Student: The target is a bacterial DNA-binding protein, or possibly one domain of it: MEMINIEDYKDSTLAKMSEQKKQTVPIEAKVALTIKEAAEYSNIGINKLESILRSPRCPFVLYVGKKKLVKRKEFEKYISDNIEI

The starting minibinder is: SNEMREQLILVDIVINIVEEGVVEKLSKGPVPKEELKQFVRDTRAGLRAQVRDELSDRAMSVLSAKFQEMIDAIEAIQ

Modelled complex:
Amino acid sequence: MEMINIEDYKDSTLAKMSEQKKQTVPIEAKVALTIKEAAEYSNIGINKLESILRSPRCPFVLYVGKKKLVKRKEFEKYISDNIEI
Amino acid sequence: SNEMREQLILVDIVINIVEEGVVEKLSKGPVPKEELKQFVRDTRAGLRAQVRDELSDRAMSVLSAKFQEMIDAIEAIQ
Repeated sequence: MEMINIEDYKDSTLAKMSEQKKQTVPIEAKVALTIKEAAEYSNIGINKLESILRSPRCPFVLYVGKKKLVKRKEFEKYISDNIEI
Repeated sequence: SNEMREQLILVDIVINIVEEGVVEKLSKGPVPKEELKQFVRDTRAGLRAQVRDELSDRAMSVLSAKFQEMIDAIEAIQ
């Protein structure tokens, strides 16, 4: 039984490949945003955005595992159509 | 195309989320190699389903290949 520790993983090609990925892509080129990115993009506070994302009819939430992401184009449309934010 | 490029960014986000899960498991102590590979396999089907409507067939194929690359890379450690 081969055991993997966190240091072996971090030194592996898998971890190094992950580290080489840059987060330099502009928000306008992303299909999905993190909640932090969406907050920065829109000037909506993170807590307010979390509240909207929990709404049953939120048109821009995308679930990936347990994480909530923001579908950029739907979010832009939501902002454009709504002044209550 | 610009559409394909945008979709590949989402592919990378999904892979990063799985990598975070692997790191989280390992933060609690050493894990058997077979258990890490199985974690990736168990997570794969659900994540593919969650992003299915956002990715073309070609981008889904890239995502599937990256899952297999991740499994293979875990096998190759040590």

Where do they meet?

Tutor: The binder's first two helices lie against target strand residues L62 to V64. The end of helix 1 and the following loop hold the target's N-terminal stretch, around I4 and Y9. All structures and binding effects here are computed predictions, not experimental measurements. Each variant is compared with the template, the best design so far.

Student: Take I77->P + Q78->R. In the binder's tail, I77 rests on target I4, D8, Y9 and S12, while Q78 grazes D8.

Tutor: Predicted binding is about the same, so the template stays. P77 keeps only target I4 and D8, and R78 forms a salt bridge with target D11. The charge pair may offset the lost packing.

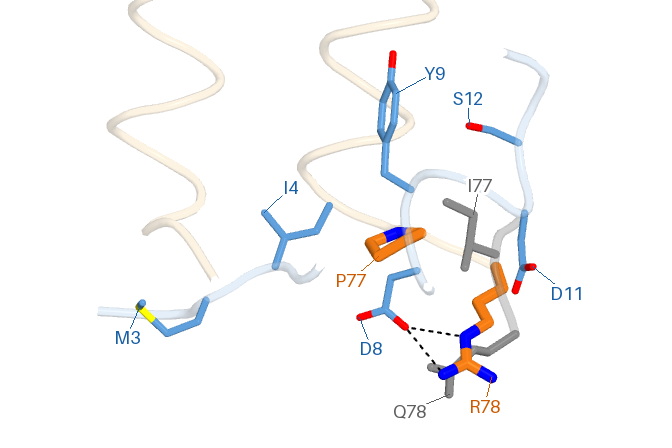
Binder I77->P + Q78->R, with old side chains gray, new ones orange, and target residues including I4, D8 and D11 blue. Dashes in these pictures mark polar contacts in a single prediction; a bond that most other predictions lack is treated as absent in the text.

Student: What about K25->M + P32->S? K25 in helix 1 has no lasting target contact, and loop residue P32 lies against target M1 and M3.

Tutor: The pair is expected to make little difference and is not kept. M25 finds no steady partner either, and S32 only brushes target E2 and M3, suggesting that the proline's packing is dispensable.

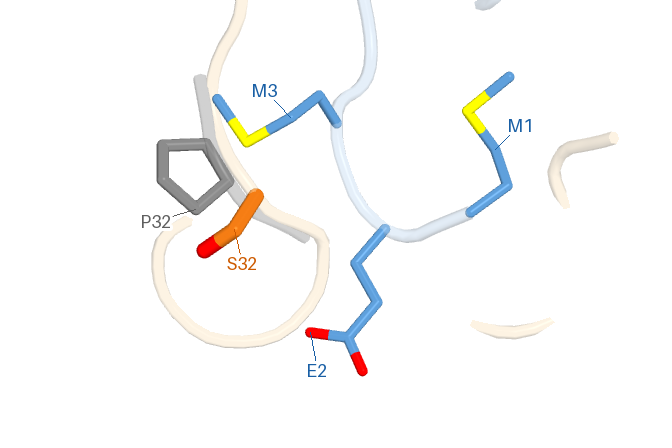
Binder P32->S beside target M1, E2 and M3.

Student: And V14->K? This helix 1 valine touches target V64.

Tutor: That is expected to hurt, so V14 stays. The variant has no reliable predicted placement from which to read new contacts. A plausible cause is the cost of burying a charge against a hydrophobic strand residue.

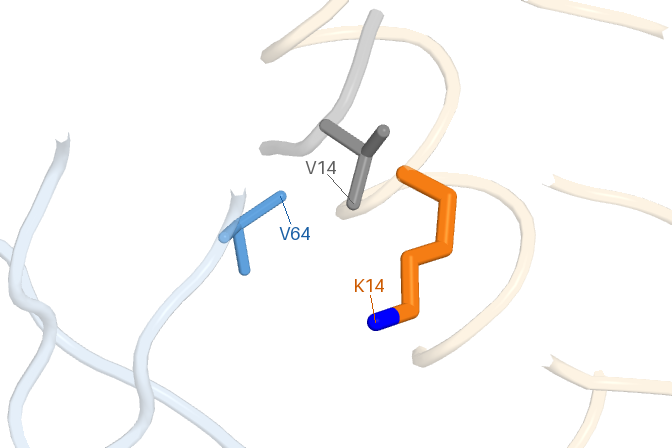
Binder V14->K with target V64.

Student: How about L26->K? Near the end of helix 1, L26 nestles among target I4, N5, I6 and Y9.

Tutor: Lysine is expected to hurt here too, and the template keeps leucine. Again the binding geometry is uncertain. The largely nonpolar patch probably offers little to compensate a charged group for losing its surrounding water.

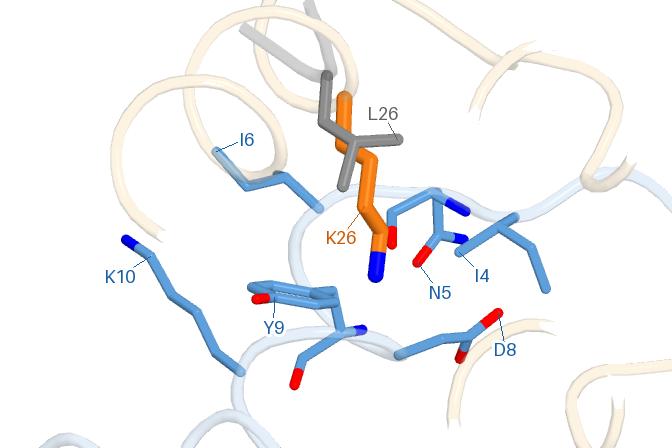
Binder L26->K laid onto the earlier design's pose, near target I4, N5, I6 and Y9.

Student: Consider I13->E. In helix 1, I13 only just reaches target A32 and L69.

Tutor: This is expected to help greatly, and the variant becomes the template. E13 lies against target K30 and V31 and hydrogen-bonds to the backbone of target V31 and A32. A carboxylate can accept bonds from backbone NH groups, which isoleucine cannot, and that likely explains the gain. Nearby, binder L10 shifts from target L62 to V31, and binder I17 picks up target L69.

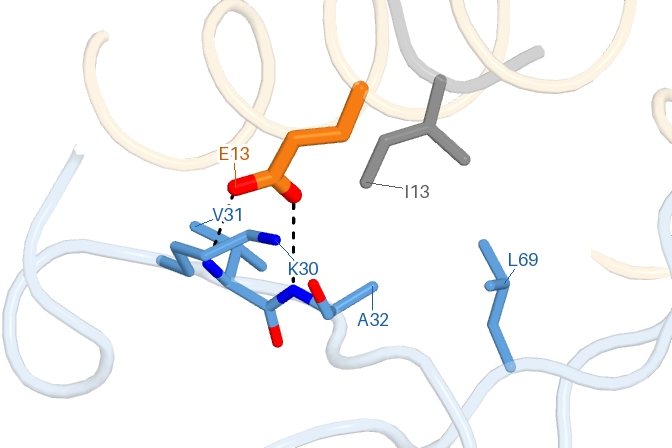
Binder I13->E among target K30, V31, A32 and L69.

Student: What of I9->Y + Q50->D? Binder I9, in helix 1, now touches target V31. Q50, in helix 2, leans on target L62 and Y63 and hydrogen-bonds to the Y63 backbone.

Tutor: Together they are expected to hurt badly, and the template stands. The tyrosine reaches target V25 and A29, while D50 retains only L62. Binder E54 also loses a salt bridge to target K71. Aspartate is shorter than glutamine and lacks its hydrogen-bond donor, so the missing backbone bond may matter, but this pair cannot separate the two edits.

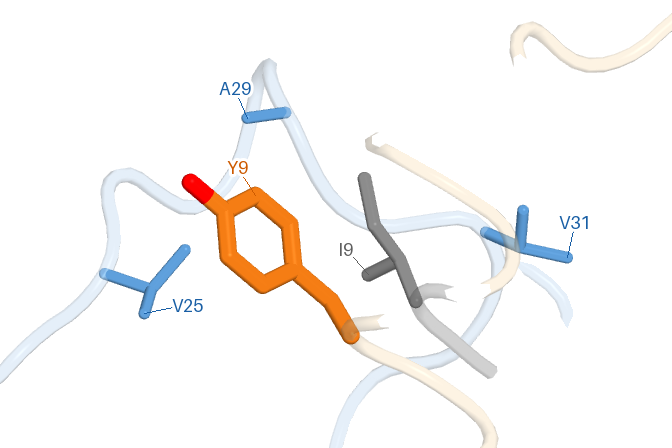
Binder I9->Y near target V25, A29 and V31.

Student: Then L26->Y + L47->V? L26 still meets target I4, N5, I6 and Y9, and L47 in helix 2 touches target L62.

Tutor: No real change is expected, so the pair is set aside. Y26 holds target I4 and Y9, and V47 contacts target V64 instead of L62. Given the lysine result, position 26 seems to need a substantial nonpolar surface, which a ring can also supply.

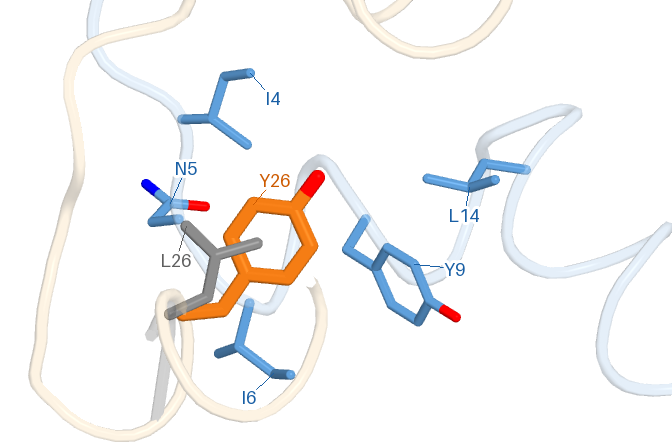
Binder L26->Y with target I4, N5, I6, Y9 and L14.

Student: Suppose the pairing is I9->Y + L47->V, starting from I9 on target V31 and L47 on target L62.

Tutor: That combination is expected to help, and both edits enter the template. Binder Y9 lies along target V25 and K30, V47 meets target V64, and binder Q50 gains a hydrogen bond to target K71. The ring may cover the target loop better while valine fits closely against the strand. Neither earns the credit alone, but Q50->D now looks the likelier cause of the earlier loss.

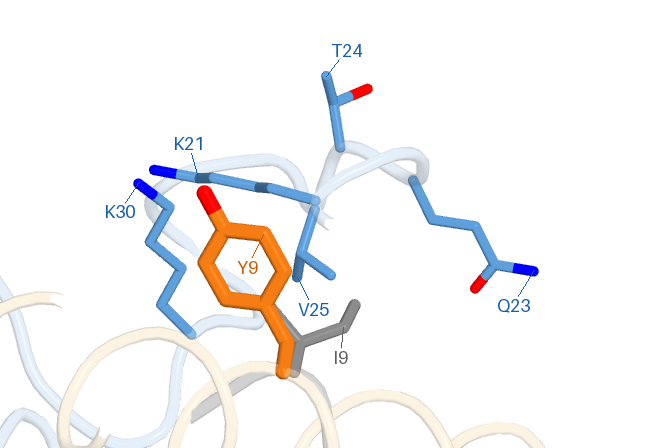
Binder I9->Y near target Q23, V25 and K30, with the old binder laid onto the new pose.

Student: What does V47->M do? That valine sits against target V64.

Tutor: It is expected to hurt, so valine remains. M47 still touches target V64, but binder T43 loses its contact there, and helix 1 contacts rearrange, with I17 leaving target L69. The longer side chain may nudge the helices out of position.

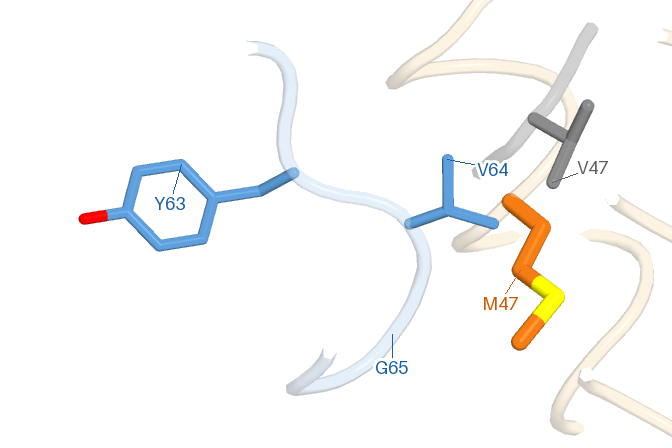
Binder V47->M beside target Y63, V64 and G65.

Student: Now E19->I + E54->L. E19 in helix 1 touches target Y9 and L14 and hydrogen-bonds to that tyrosine. E54 in helix 2 contacts target V31 and K71, close to the target's negative E74.

Tutor: These are expected to help, and both are carried forward. I19 gives up the hydrogen bond but spreads across target Y9, L14, M17 and S18. L54 keeps target V31 and K71 without placing like charges together. Broader hydrophobic packing, relief of repulsion, or both could be responsible.

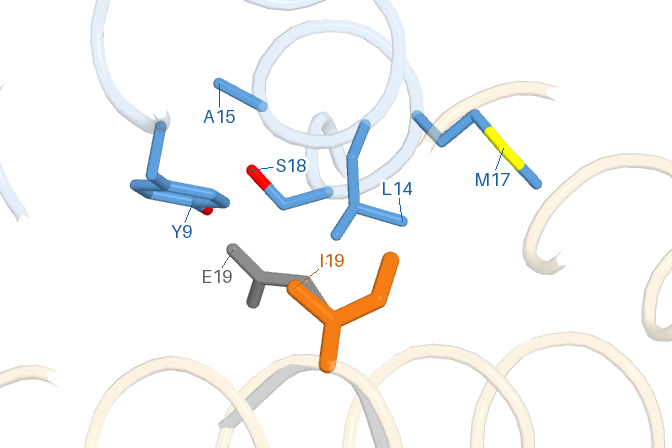
Binder E19->I among target Y9, L14, M17 and S18.

Student: And Q50->I + V51->Y in helix 2? Both old residues touch target L62, and Q50 also contacts target Y63 and bonds to its backbone.

Tutor: The pair is expected to hurt and is dropped. I50 merely skims target L62 and Y63, while Y51 keeps L62 and makes its own bond to the Y63 backbone. That apparently does not replace glutamine's fit. Both variants lacking Q50 fare worse, although each carries a second edit.

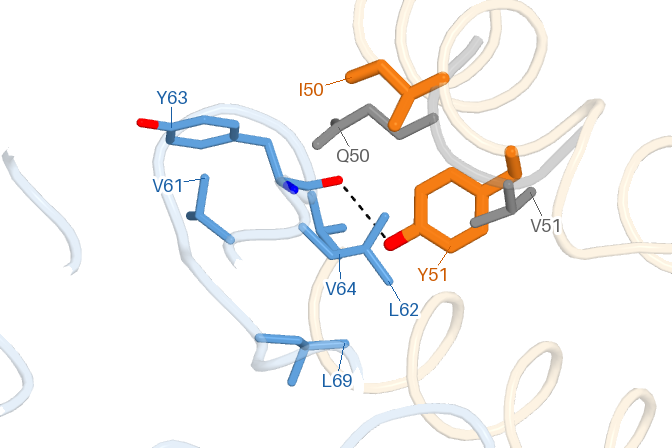
Binder Q50->I + V51->Y alongside target L62, Y63 and V64.

Student: What about Y9->I + V51->I? Binder Y9 covers target V25 and K30, now with a hydrogen bond to K30, and V51 rests on target L62.

Tutor: The prediction hardly moves, and the template is unchanged. I9 contacts target Q23, T24 and V25, while I51 scarcely reaches L62. Tyrosine therefore seems not to be essential at binder position 9 in this setting.

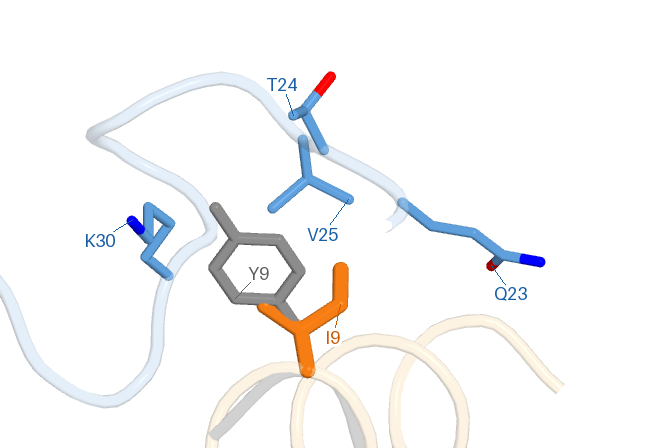
Binder Y9->I near target Q23, T24, V25 and K30.

Student: How does Y9->E + P32->T fare? The tyrosine has those same contacts, and P32 lies on target M1 and M3.

Tutor: It is expected neither to help nor to hurt, so neither edit is adopted. E9 touches target Q23, V25 and K30, and its salt bridge to K30 perhaps substitutes for the ring's interactions. T32, like the earlier serine, makes only glancing contact with target E2 and M3.

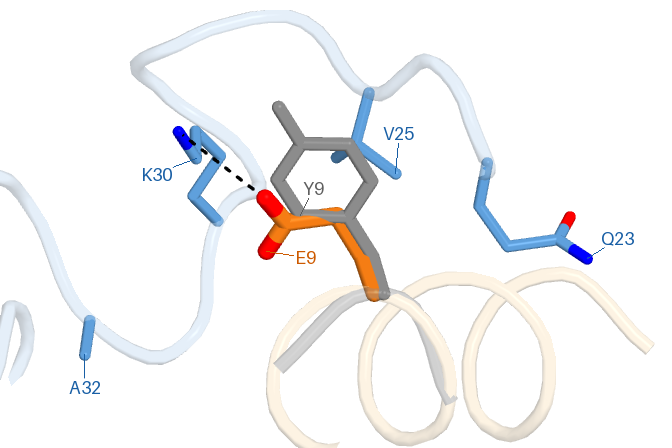
Binder Y9->E with target Q23, V25, K30 and A32.

Student: Take V22->I, where the helix 1 valine touches target L14.

Tutor: Expected binding stays level, and V22 is retained. I22 meets the same leucine, while binder I74 loses its contact with it. The extra carbon may simply redistribute the packing.

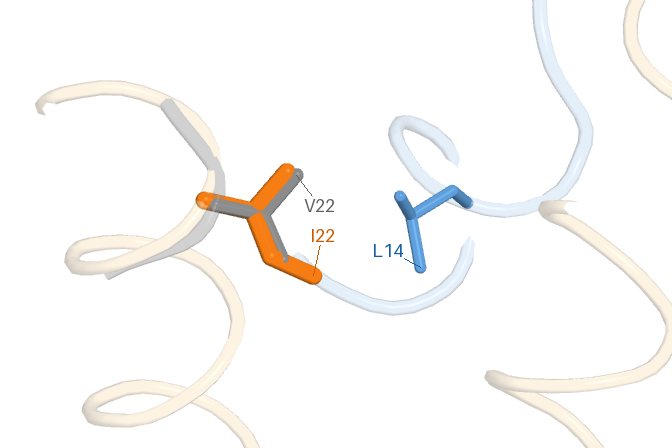
Binder V22->I beside target L14.

Student: What happens with E6->L + M70->A? E6 in helix 1 lies against target A29, and M70 in helix 3 against target L14 and M17.

Tutor: Little effect is expected, and the template holds. L6 keeps target A29, whereas A70 keeps only M17. Unless the edits cancel each other, neither the charge at 6 nor the length at 70 appears critical.

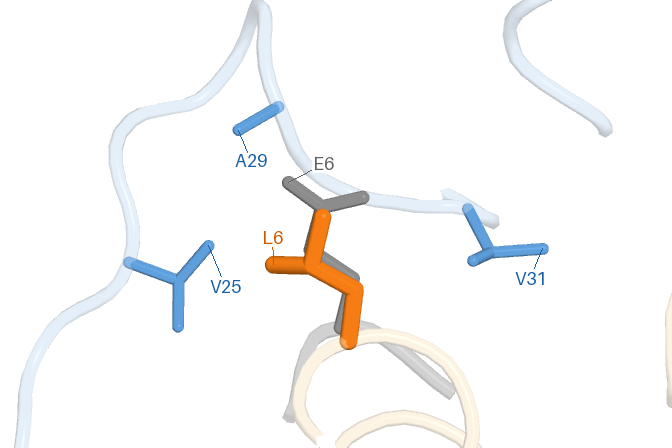
Binder E6->L near target V25, A29 and V31.

Student: And V31->L + A73->H? The binder's loop residue V31 makes a backbone-to-backbone hydrogen bond with target I4, and A73 in helix 3 touches target T13 and L14.

Tutor: This is expected to leave binding much as it is, so it is not taken up. L31 preserves the bond, as is reasonable for a main-chain interaction. H73 adds target M17 with no evident benefit.

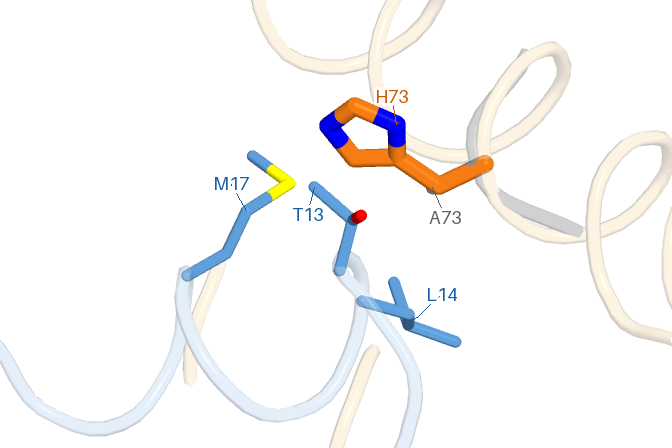
Binder A73->H with target T13, L14 and M17.

Student: Which design is best overall?

Tutor: The one carrying I9->Y + I13->E + E19->I + L47->V + E54->L. Together these edits are expected to help greatly relative to the start, and the interface is predicted with confidence. Its sequence is: SNEMREQLYLVDEVINIVIEGVVEKLSKGPVPKEELKQFVRDTRAGVRAQVRDLLSDRAMSVLSAKFQEMIDAIEAIQ

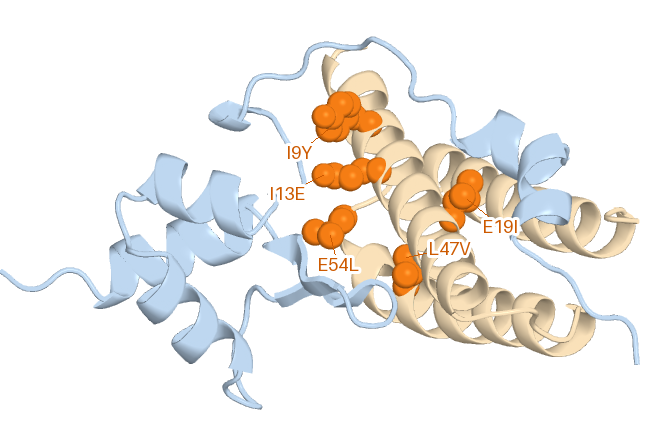
The whole final complex, with the target pale blue, the binder pale orange, and side chains that differ from the start as orange spheres.

Student: So what does this target want from a binder?

Tutor: The predictions favor hydrophobic cover over two patches. On the target's strands, binder V14, I17 and a compact V47 gather around V64, with L54 nearby on target V31 and K71. In the target's N-terminal region, binder L26 covers I4 and Y9, and I19 extends to L14 and M17, while the backbone of binder V31 and K33 pairs with target I4 and E2.

They also favor polar side chains that can reach the target's backbone: glutamine at 50 and, above all, glutamate at 13. The reason for the latter is less secure, because in the final model E13 lies near the target's like-charged E37 and its earlier backbone bonds are not evident.

Binder positions 6, 9, 22, 25, 31, 32, 70 and 73 and the tail appear more forgiving, though mostly on the evidence of paired edits. The predictions argue against lysine at 14 or 26, methionine at 47 and, more tentatively, replacing Q50.